# Reading a minibinder interface, mutation by mutation

We start with an 87-residue minibinder lying along the edge of a β-sheet. Its target is a lipocalin-like domain-containing protein from Prevotellaceae, possibly just one domain of it.

The target sequence: MVCCSVNAQTATETFNFPKMTDIPTGAWTINQKLDGVSIVRKKSNLTMTFATADGKKAPEYAIDANNKGVDVQAACLLPGNTLTISTEKKNIVSVQFYYLSKSKAAIGKNYQITPEGTYPGEKAYTYIWTGKTQKFELKNLTNKAGIEIHKIVVTYEDAE

The starting design: EIYKLPFPFNGETNELILEKKKVNGKYRYRVELNGKSIYEYTSDEDEDEFDVYRRLFVKYRDESGRLFVLQFEIDDDDDLLVIVRRV

Predicted starting complex, target first:
């Protein structure tokens, strides 16, 4: 007898912004503008894109600093900016954001996430969205504060 | 060896194709964007294609005349990253 149930295989992809200083043909530098920049990953088929969108200032590569003197390079979304993660071949089932103490707003309350998640959860210096989508968007709806995000971990599965 | 990378950019779906192929006794490395060859390199040596791609700084002009830059990196997990940005 053949059972037709196939469990989805999941994998993770990490976007680690400190590592962007390692690009040989042009390392990212602090204050570099990120508007319209896309990072395309081959294995996951994930593309991450930064946009100024409704903002007055472009997203930028910045230092996320905390009160304990630990500095980390990060992607900074300013008011009105968006970050999107999309795929043609997979389903995104989780997106986890990592930020340090300089974040001024919980992502789930002061920022728009499309589509709405089924389990928004905040832990110390991290926020987890869960759901299922081929296109994920985070938009900063605040009018004064940026989000410095130093790492994003995306869990995905094959579509179909 | 061929890699097809669909990705959204400027509100459109794009396709990047990275191809290594033996042609007339030489090794051709080609980058295509949306069906158009935007970089080509031919070598007598069978170089690892990722070593070729990570050296690239490729400029591309779209149909509206806007300039883009493509850069490539291999991460710690041997995955290809393509950085696409507008000039």
């Amino acid at each position: 007898m053949v059972c037709c149930s196939v469990n989805a295989q999941t994998a993770t992809e990490t976007f680690n912004f400190p590592k962007m200083t390692d690009i040989p043909t042009g390392a990212w530098t602090i204050n570099q503008k990120l508007d319209g920049v896309s990072i395309v990953r081959k294995k996951s088929n994930l593309t991450m894109t930064f946009a100024t969108a409704d903002g007055k200032k472009a997203p930028e590569y910045a230092i996320d600093a905390n009160n304990k003197g630990v500095d980390v390079q990060a992607a900074c979304l300013l008011p009105g900016n968006t970050l999107t993660i999309s795929t043609e071949k997979k389903n995104i089932v989780s997106v986890q954001f990592y930020y340090l103490s300089k974040s001024k707003a919980a992502i789930g309350k002061n920022y728009q996430i499309t589509p709405e998640g089924t389990y928004p959860g905040e832990k110390a210096y991290t926020y987890i969205w869960t759901g299922k989508t081929q296109k994920f968007e985070l938009k900063n709806l605040t009018n004064k504060a940026g989000i410095e995000i130093h790492k994003i971990v995306v869990t995905y599965e094959d579509a179909e | 060896e061929i890699y097809k990378l669909p990705f959204p950019f400027n509100g459109e779906t794009n396709e990047l194709i990275l191809e290594k192929k033996k042609v007339n006794g030489k090794y051709r490395y080609r980058v295509e964007l949306n069906g158009k060859s935007i970089y080509e390199y031919t070598s007598d040596e069978d170089e690892d294609e990722f070593d070729v791609y990570r050296r690239l700084f490729v400029k591309y002009r779209d149909e509206s005349g806007r300039l883009f830059v493509l850069q490539f990196e291999i991460d710690d997990d041997d995955d290809l990253l393509v950085i696409v940005r507008r000039v």

Binder strand 7 pairs with the target, with L80, V82 and V84 making backbone hydrogen bonds to target K42, V40 and S38. On one side, binder strand 1 covers target V40, K42 and T47. On the other, strand 6 reaches target T25, while nearby binder aspartates meet target K19 and R41.

Every structure and every change in binding we discuss is computed, not measured. Each design is built on the best so far, the current lead, and compared with it.

## 1. L80A

In strand 7, L80 pairs with the backbone of target K42 and packs against that residue. Changing it to alanine yields a much looser binder in the prediction. No reliable pose emerges. Alanine still has the backbone groups, so the leucine side chain probably helps hold the pairing in place.

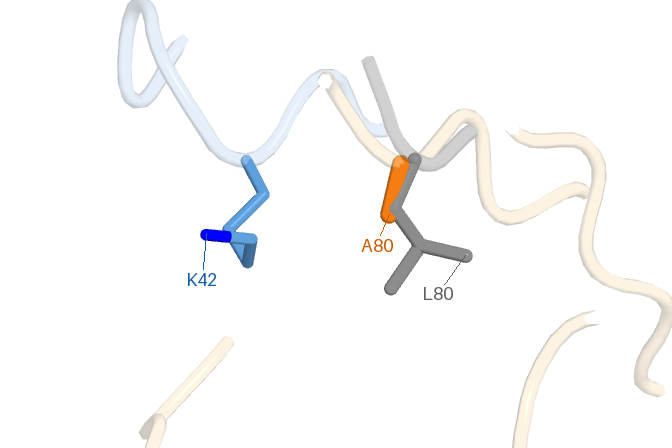
L80A beside target K42, with the old side chain in gray, the new one in orange and target residues in blue. Here and below, any dashes link polar atoms that lie close in one sampled model; the description keeps to bonds found in a majority of the models.

## 2. E73Y

E73, in strand 6, only grazes target D22 and P24. The E73Y variant is expected to bind more strongly. Tyrosine packs on target D22 and I23, although binder F9 and I83 give up some packing. It likely helps to replace a negative charge near an aspartate with a ring that covers the surface. This becomes the current lead.

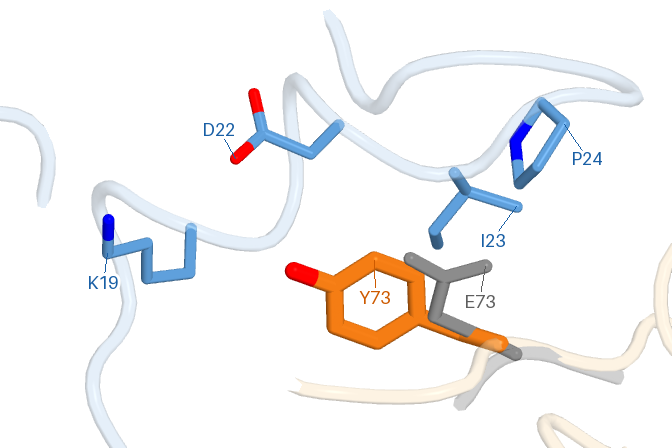
E73Y with target K19, D22, I23 and P24.

## 3. T13R

T13, in strand 2, touches and hydrogen-bonds to target E88. With T13R we get a stronger predicted hit. Arginine forms a salt bridge with E88, and binder K4 and P8 gain backbone hydrogen bonds, though Q71 loses one. Charge pairing is the likely benefit, and we carry T13R forward.

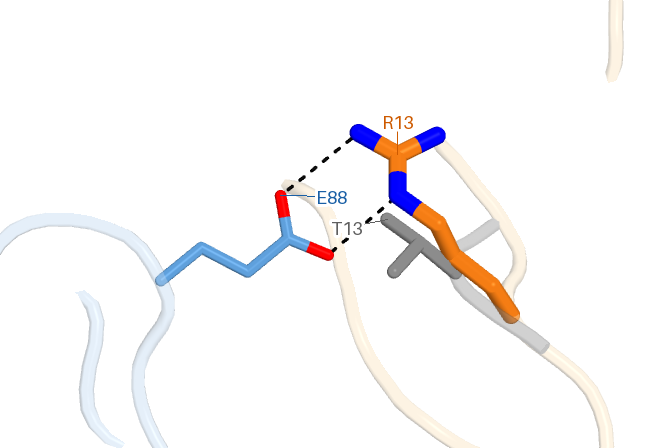
T13R with target E88.

## 4. V82I

V82 sits midway along strand 7, paired with the backbone of target V40. V82I yields a far looser modelled binder. Isoleucine keeps the pairing and adds packing on V40, but binder Y3, K4 and F7 lose contacts. The extra methyl group may crowd strand 1.

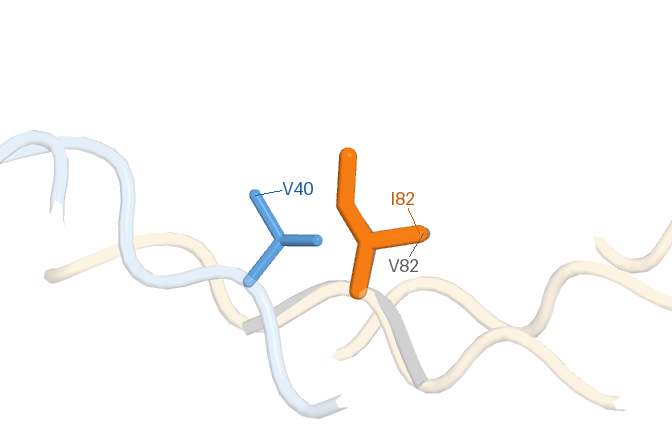
V82I with target V40.

## 5. P8I and V84Q

P8, in strand 1, packs on target T47 and makes a backbone bond to target S38; V84, in strand 7, also pairs with S38. The variant with P8I and V84Q is predicted to bind much more weakly. It has no dependable pose, and this design alone cannot separate the two mutations.

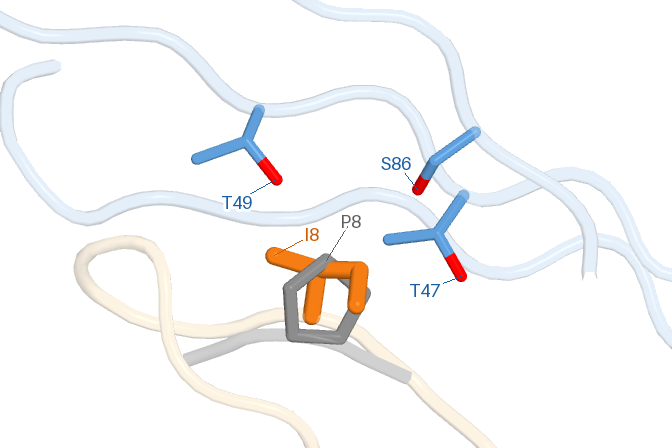
P8I with target T47, T49 and S86.

## 6. V84Q

Now we take V84Q alone, at that same pairing with target S38. The result is a far weaker predicted hit, again without a trustworthy pose. V84Q is therefore enough to explain the previous result, leaving P8I unjudged. Valine's preference for β-strands may help keep this edge in register.

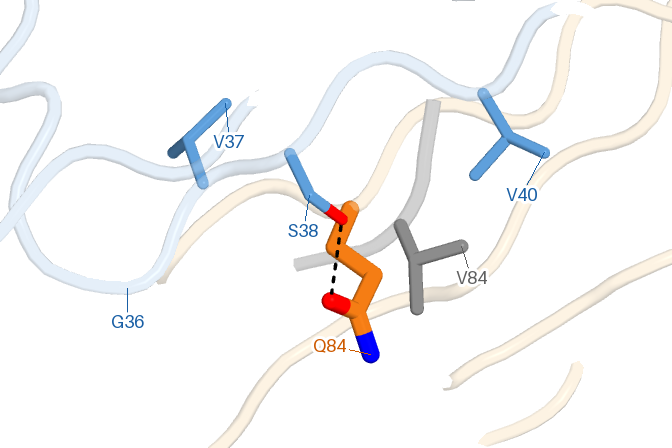
V84Q with target G36, V37, S38 and V40.

## 7. F50R and F57Y

F50, in helix 1, packs on target K42, and F57, in a loop, rests on target T25. Together, F50R and F57Y yield a tighter predicted binder. R50 makes no lasting target contact, Y57 stays on T25, and binder L5 and P6 gain contacts with target N45. That better seating of strand 1 may explain the gain, but we cannot credit either mutation alone. Both join the current lead.

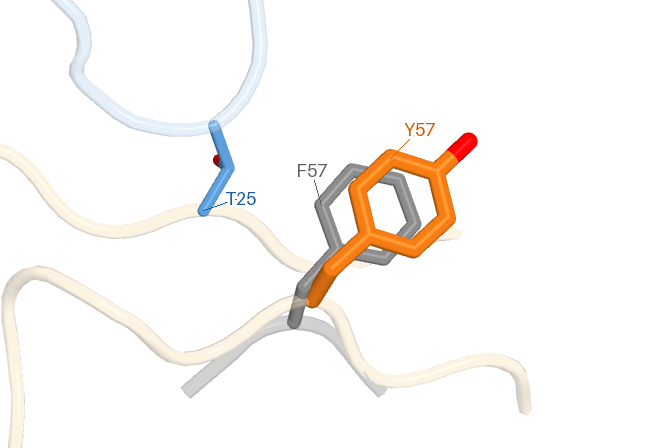
F57Y with target T25.

## 8. P6W and L81E

P6, in strand 1, contacts target N45, E88 and K89, while L81, in strand 7, packs on target I39 and R41. We expect much weaker binding from the P6W and L81E variant. W6 bonds to target T47 and E88 but leaves N45 and K89, and E81 keeps leucine's partners. Either losing proline's rigidity or putting a charge against I39 could be responsible.

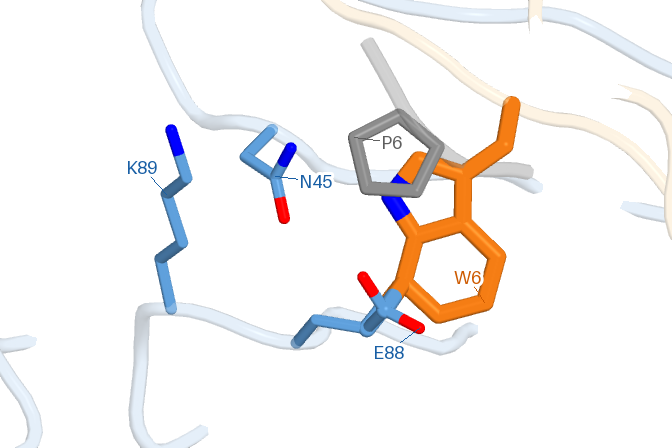
P6W with target N45, E88 and K89.

## 9. L56M and L80Q

L56, in a loop, just brushes target T25, and L80 pairs with target K42. L56M with L80Q gives a far weaker hit in the model. The binder adopts a different pose, with M56 making no steady contact and Q80 lying on target I39 and R41. Given L80A, we suspect position 80, although it is not isolated here.

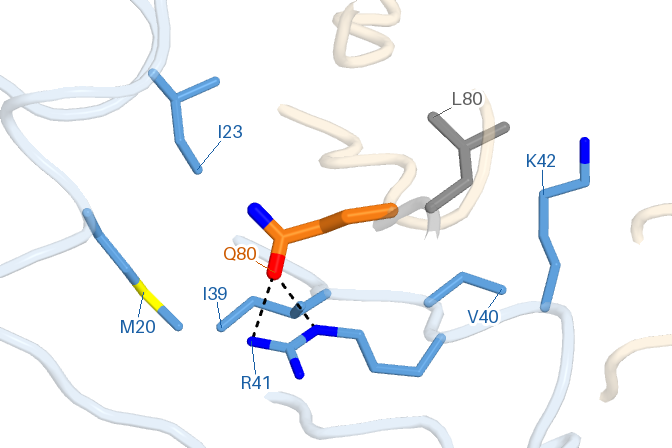
L80Q with target M20, I23, I39, V40, R41 and K42.

## 10. L81Q

Here L81, packed on target I39 and R41, changes alone. L81Q yields a much looser predicted binder. Glutamine hardly reaches target I39 and V40, and strand 1 loses contacts with target N45 and K89. This patch seems to need a hydrophobic partner.

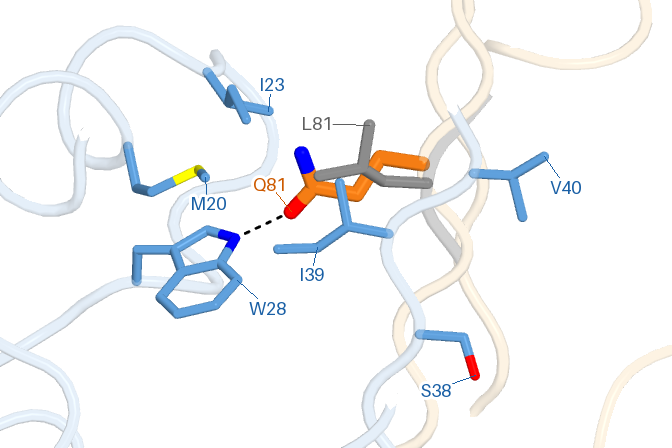
L81Q, with the earlier binder overlaid on the variant's pose, beside target M20, I23, W28, S38, I39 and V40.

## 11. L5Q

L5, in strand 1, packs on target V40, K42 and N45. The L5Q variant should bind more weakly, by the prediction. Glutamine adds hydrogen bonds to N45 but leaves K42, and binder P6 loses its own hold on N45. The new polar bonds apparently do not repay the lost packing.

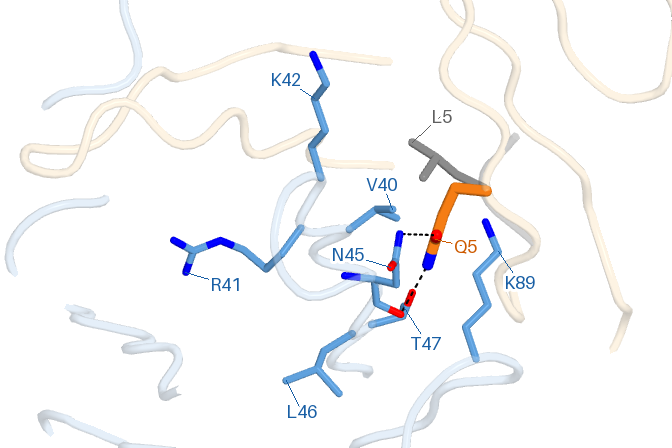
L5Q with target V40, R41, K42, N45, L46, T47 and K89.

## 12. F7K

F7, also in strand 1, covers target V40 and T47. With F7K, the predicted hit is far weaker. Lysine finds no stable partner, and neighboring binder residues lose contacts too. A flexible, charged chain is probably a poor substitute for a ring on this uncharged patch.

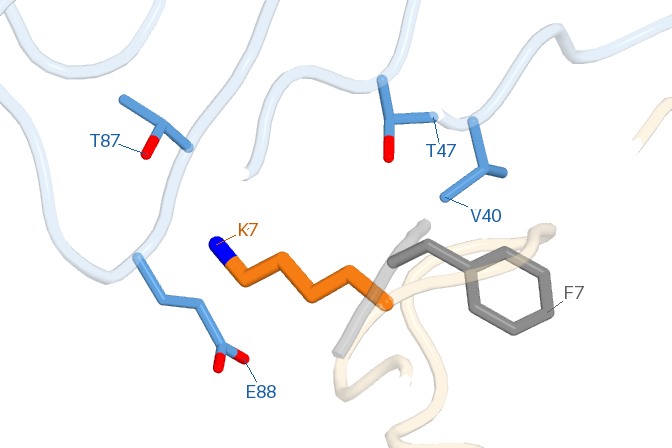
F7K with target V40, T47, T87 and E88.

## 13. Q71H

Q71, in strand 6, packs on target I23 and hydrogen-bonds to both the backbone and side chain of target T25. Q71H yields a much looser binder in the model. Histidine keeps the side-chain bond and packs on target T25 and A27, but loses the backbone bond and I23. Glutamine's reach and amide geometry may fit this loop better.

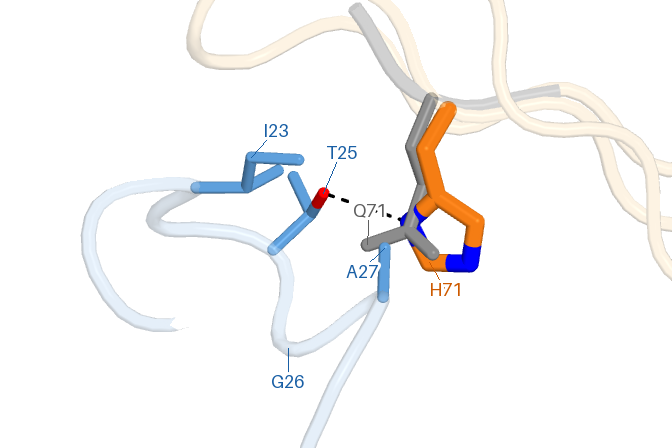
Q71H with target I23, T25, G26 and A27.

## 14. L5T and R85M

L5 lies across target V40, K42 and N45, while R85, in strand 7, scarcely touches target V37. The L5T and R85M variant is expected to bind far more weakly. M85 packs on V37, but T5 has only a hydrogen bond to N45. The lost packing recalls L5Q, though R85M may contribute.

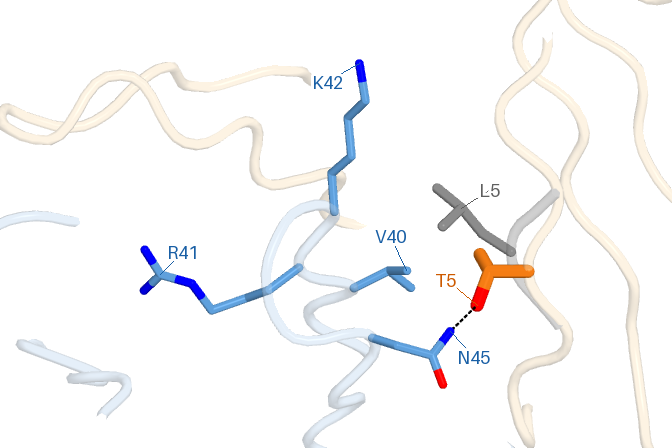
L5T with target V40, R41, K42 and N45.

## 15. Y3F

Y3, early in strand 1, packs on target K42. Y3F makes a much weaker predicted hit. Phenylalanine still packs there, while binder K4 and L5 lose contacts. The hydroxyl may help position the strand, but the contacts do not explain so large an effect.

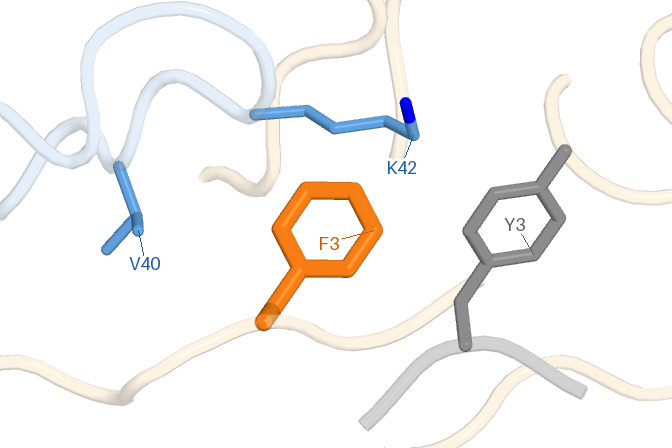
Y3F, with the earlier binder overlaid on the variant's pose, beside target V40 and K42.

## 16. P8L and L80Y

P8 contacts target S38 and T47, and L80 holds target K42. P8L and L80Y together yield a far looser predicted binder. Both backbone bonds survive, and Y80 still packs on K42, but L8 leaves T47 and binder L18 leaves K42. Tyrosine may crowd its neighbors, or strand 1 may need the proline; we cannot tell which.

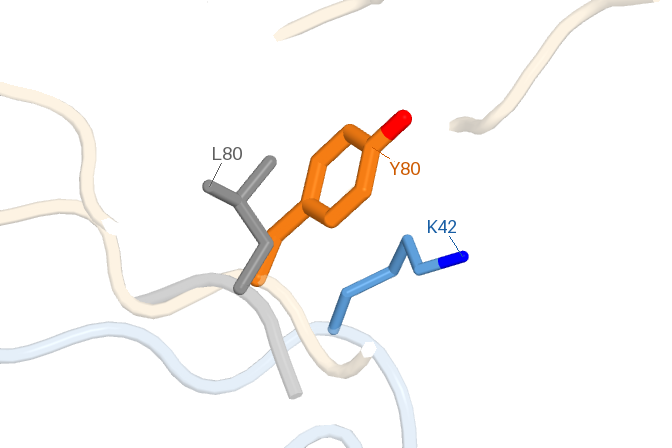
L80Y with target K42.

## 17. D79A

D79, in strand 7, forms a salt bridge with target R41 and bonds to the backbone of target K43, despite lying near negative target E13. The D79A variant is predicted to bind much more weakly. Alanine merely packs on R41, and the pose shifts. The aspartate's polar bonds seem to outweigh any repulsion.

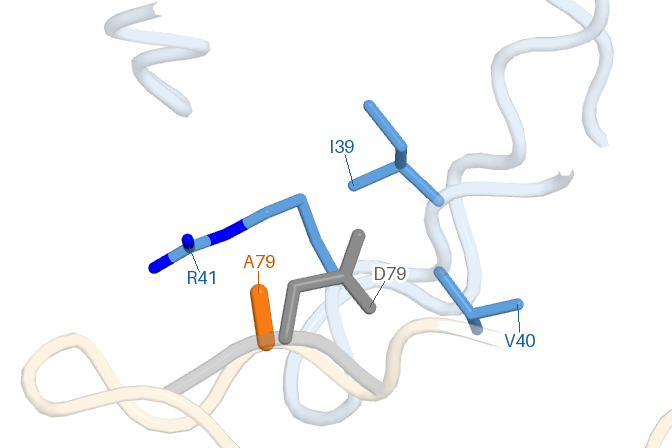
D79A, with the earlier binder overlaid on the variant's pose, beside target I39, V40 and R41.

## 18. L81K

We return to L81, resting on target I39 and R41. L81K gives a far weaker hit in the prediction, with no convincing pose. Repulsion from R41 may contribute, but neutral glutamine also fares badly, as does glutamate alongside P6W. Loss of hydrophobic packing is the likelier common cause.

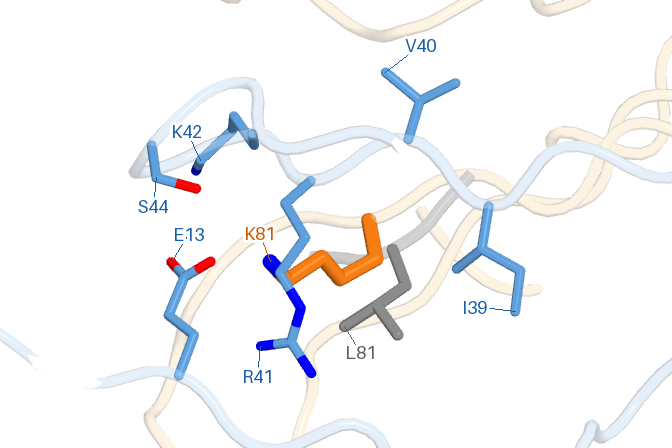
L81K, overlaid on the earlier design's pose, with target E13, I39, V40, R41, K42 and S44.

## What this target wants

The best design is design 7, carrying T13R, F50R, F57Y and E73Y. It has a confidently modelled interface and is predicted to bind far better than the start.

Its sequence: EIYKLPFPFNGERNELILEKKKVNGKYRYRVELNGKSIYEYTSDEDEDERDVYRRLYVKYRDESGRLFVLQFYIDDDDDLLVIVRRV

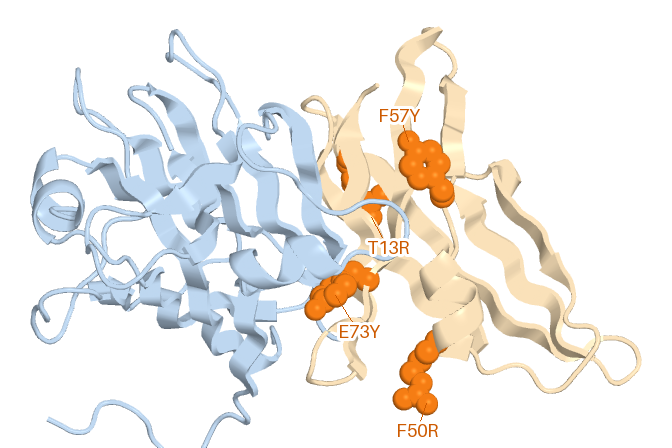
The final complex, with the target in pale blue, the binder in pale orange and side chains that differ from the start as orange spheres.

The predictions favor an intact strand pairing along target S38 to K42, supported by hydrophobic binder side chains of the right size: leucines at 80 and 81, valines at 82 and 84. Beside it, they favor binder Y3, L5 and F7 covering target K42, V40 and T47. The binder prolines at 6 and 8 also make contacts, but neither is tested alone.

Around that core, they favor matched partners: binder D79 for target R41 and K43, binder R13 for target E88, binder Q71 for target T25, and binder Y73 against target D22 and I23. Binder R50 and Y57 are supported only as a pair.

They argue against polar or charged replacements for the core's hydrophobic residues, and against assuming that a small change is safe. A new contact at the mutated position often comes with losses along strand 1, so we have to judge the whole interface.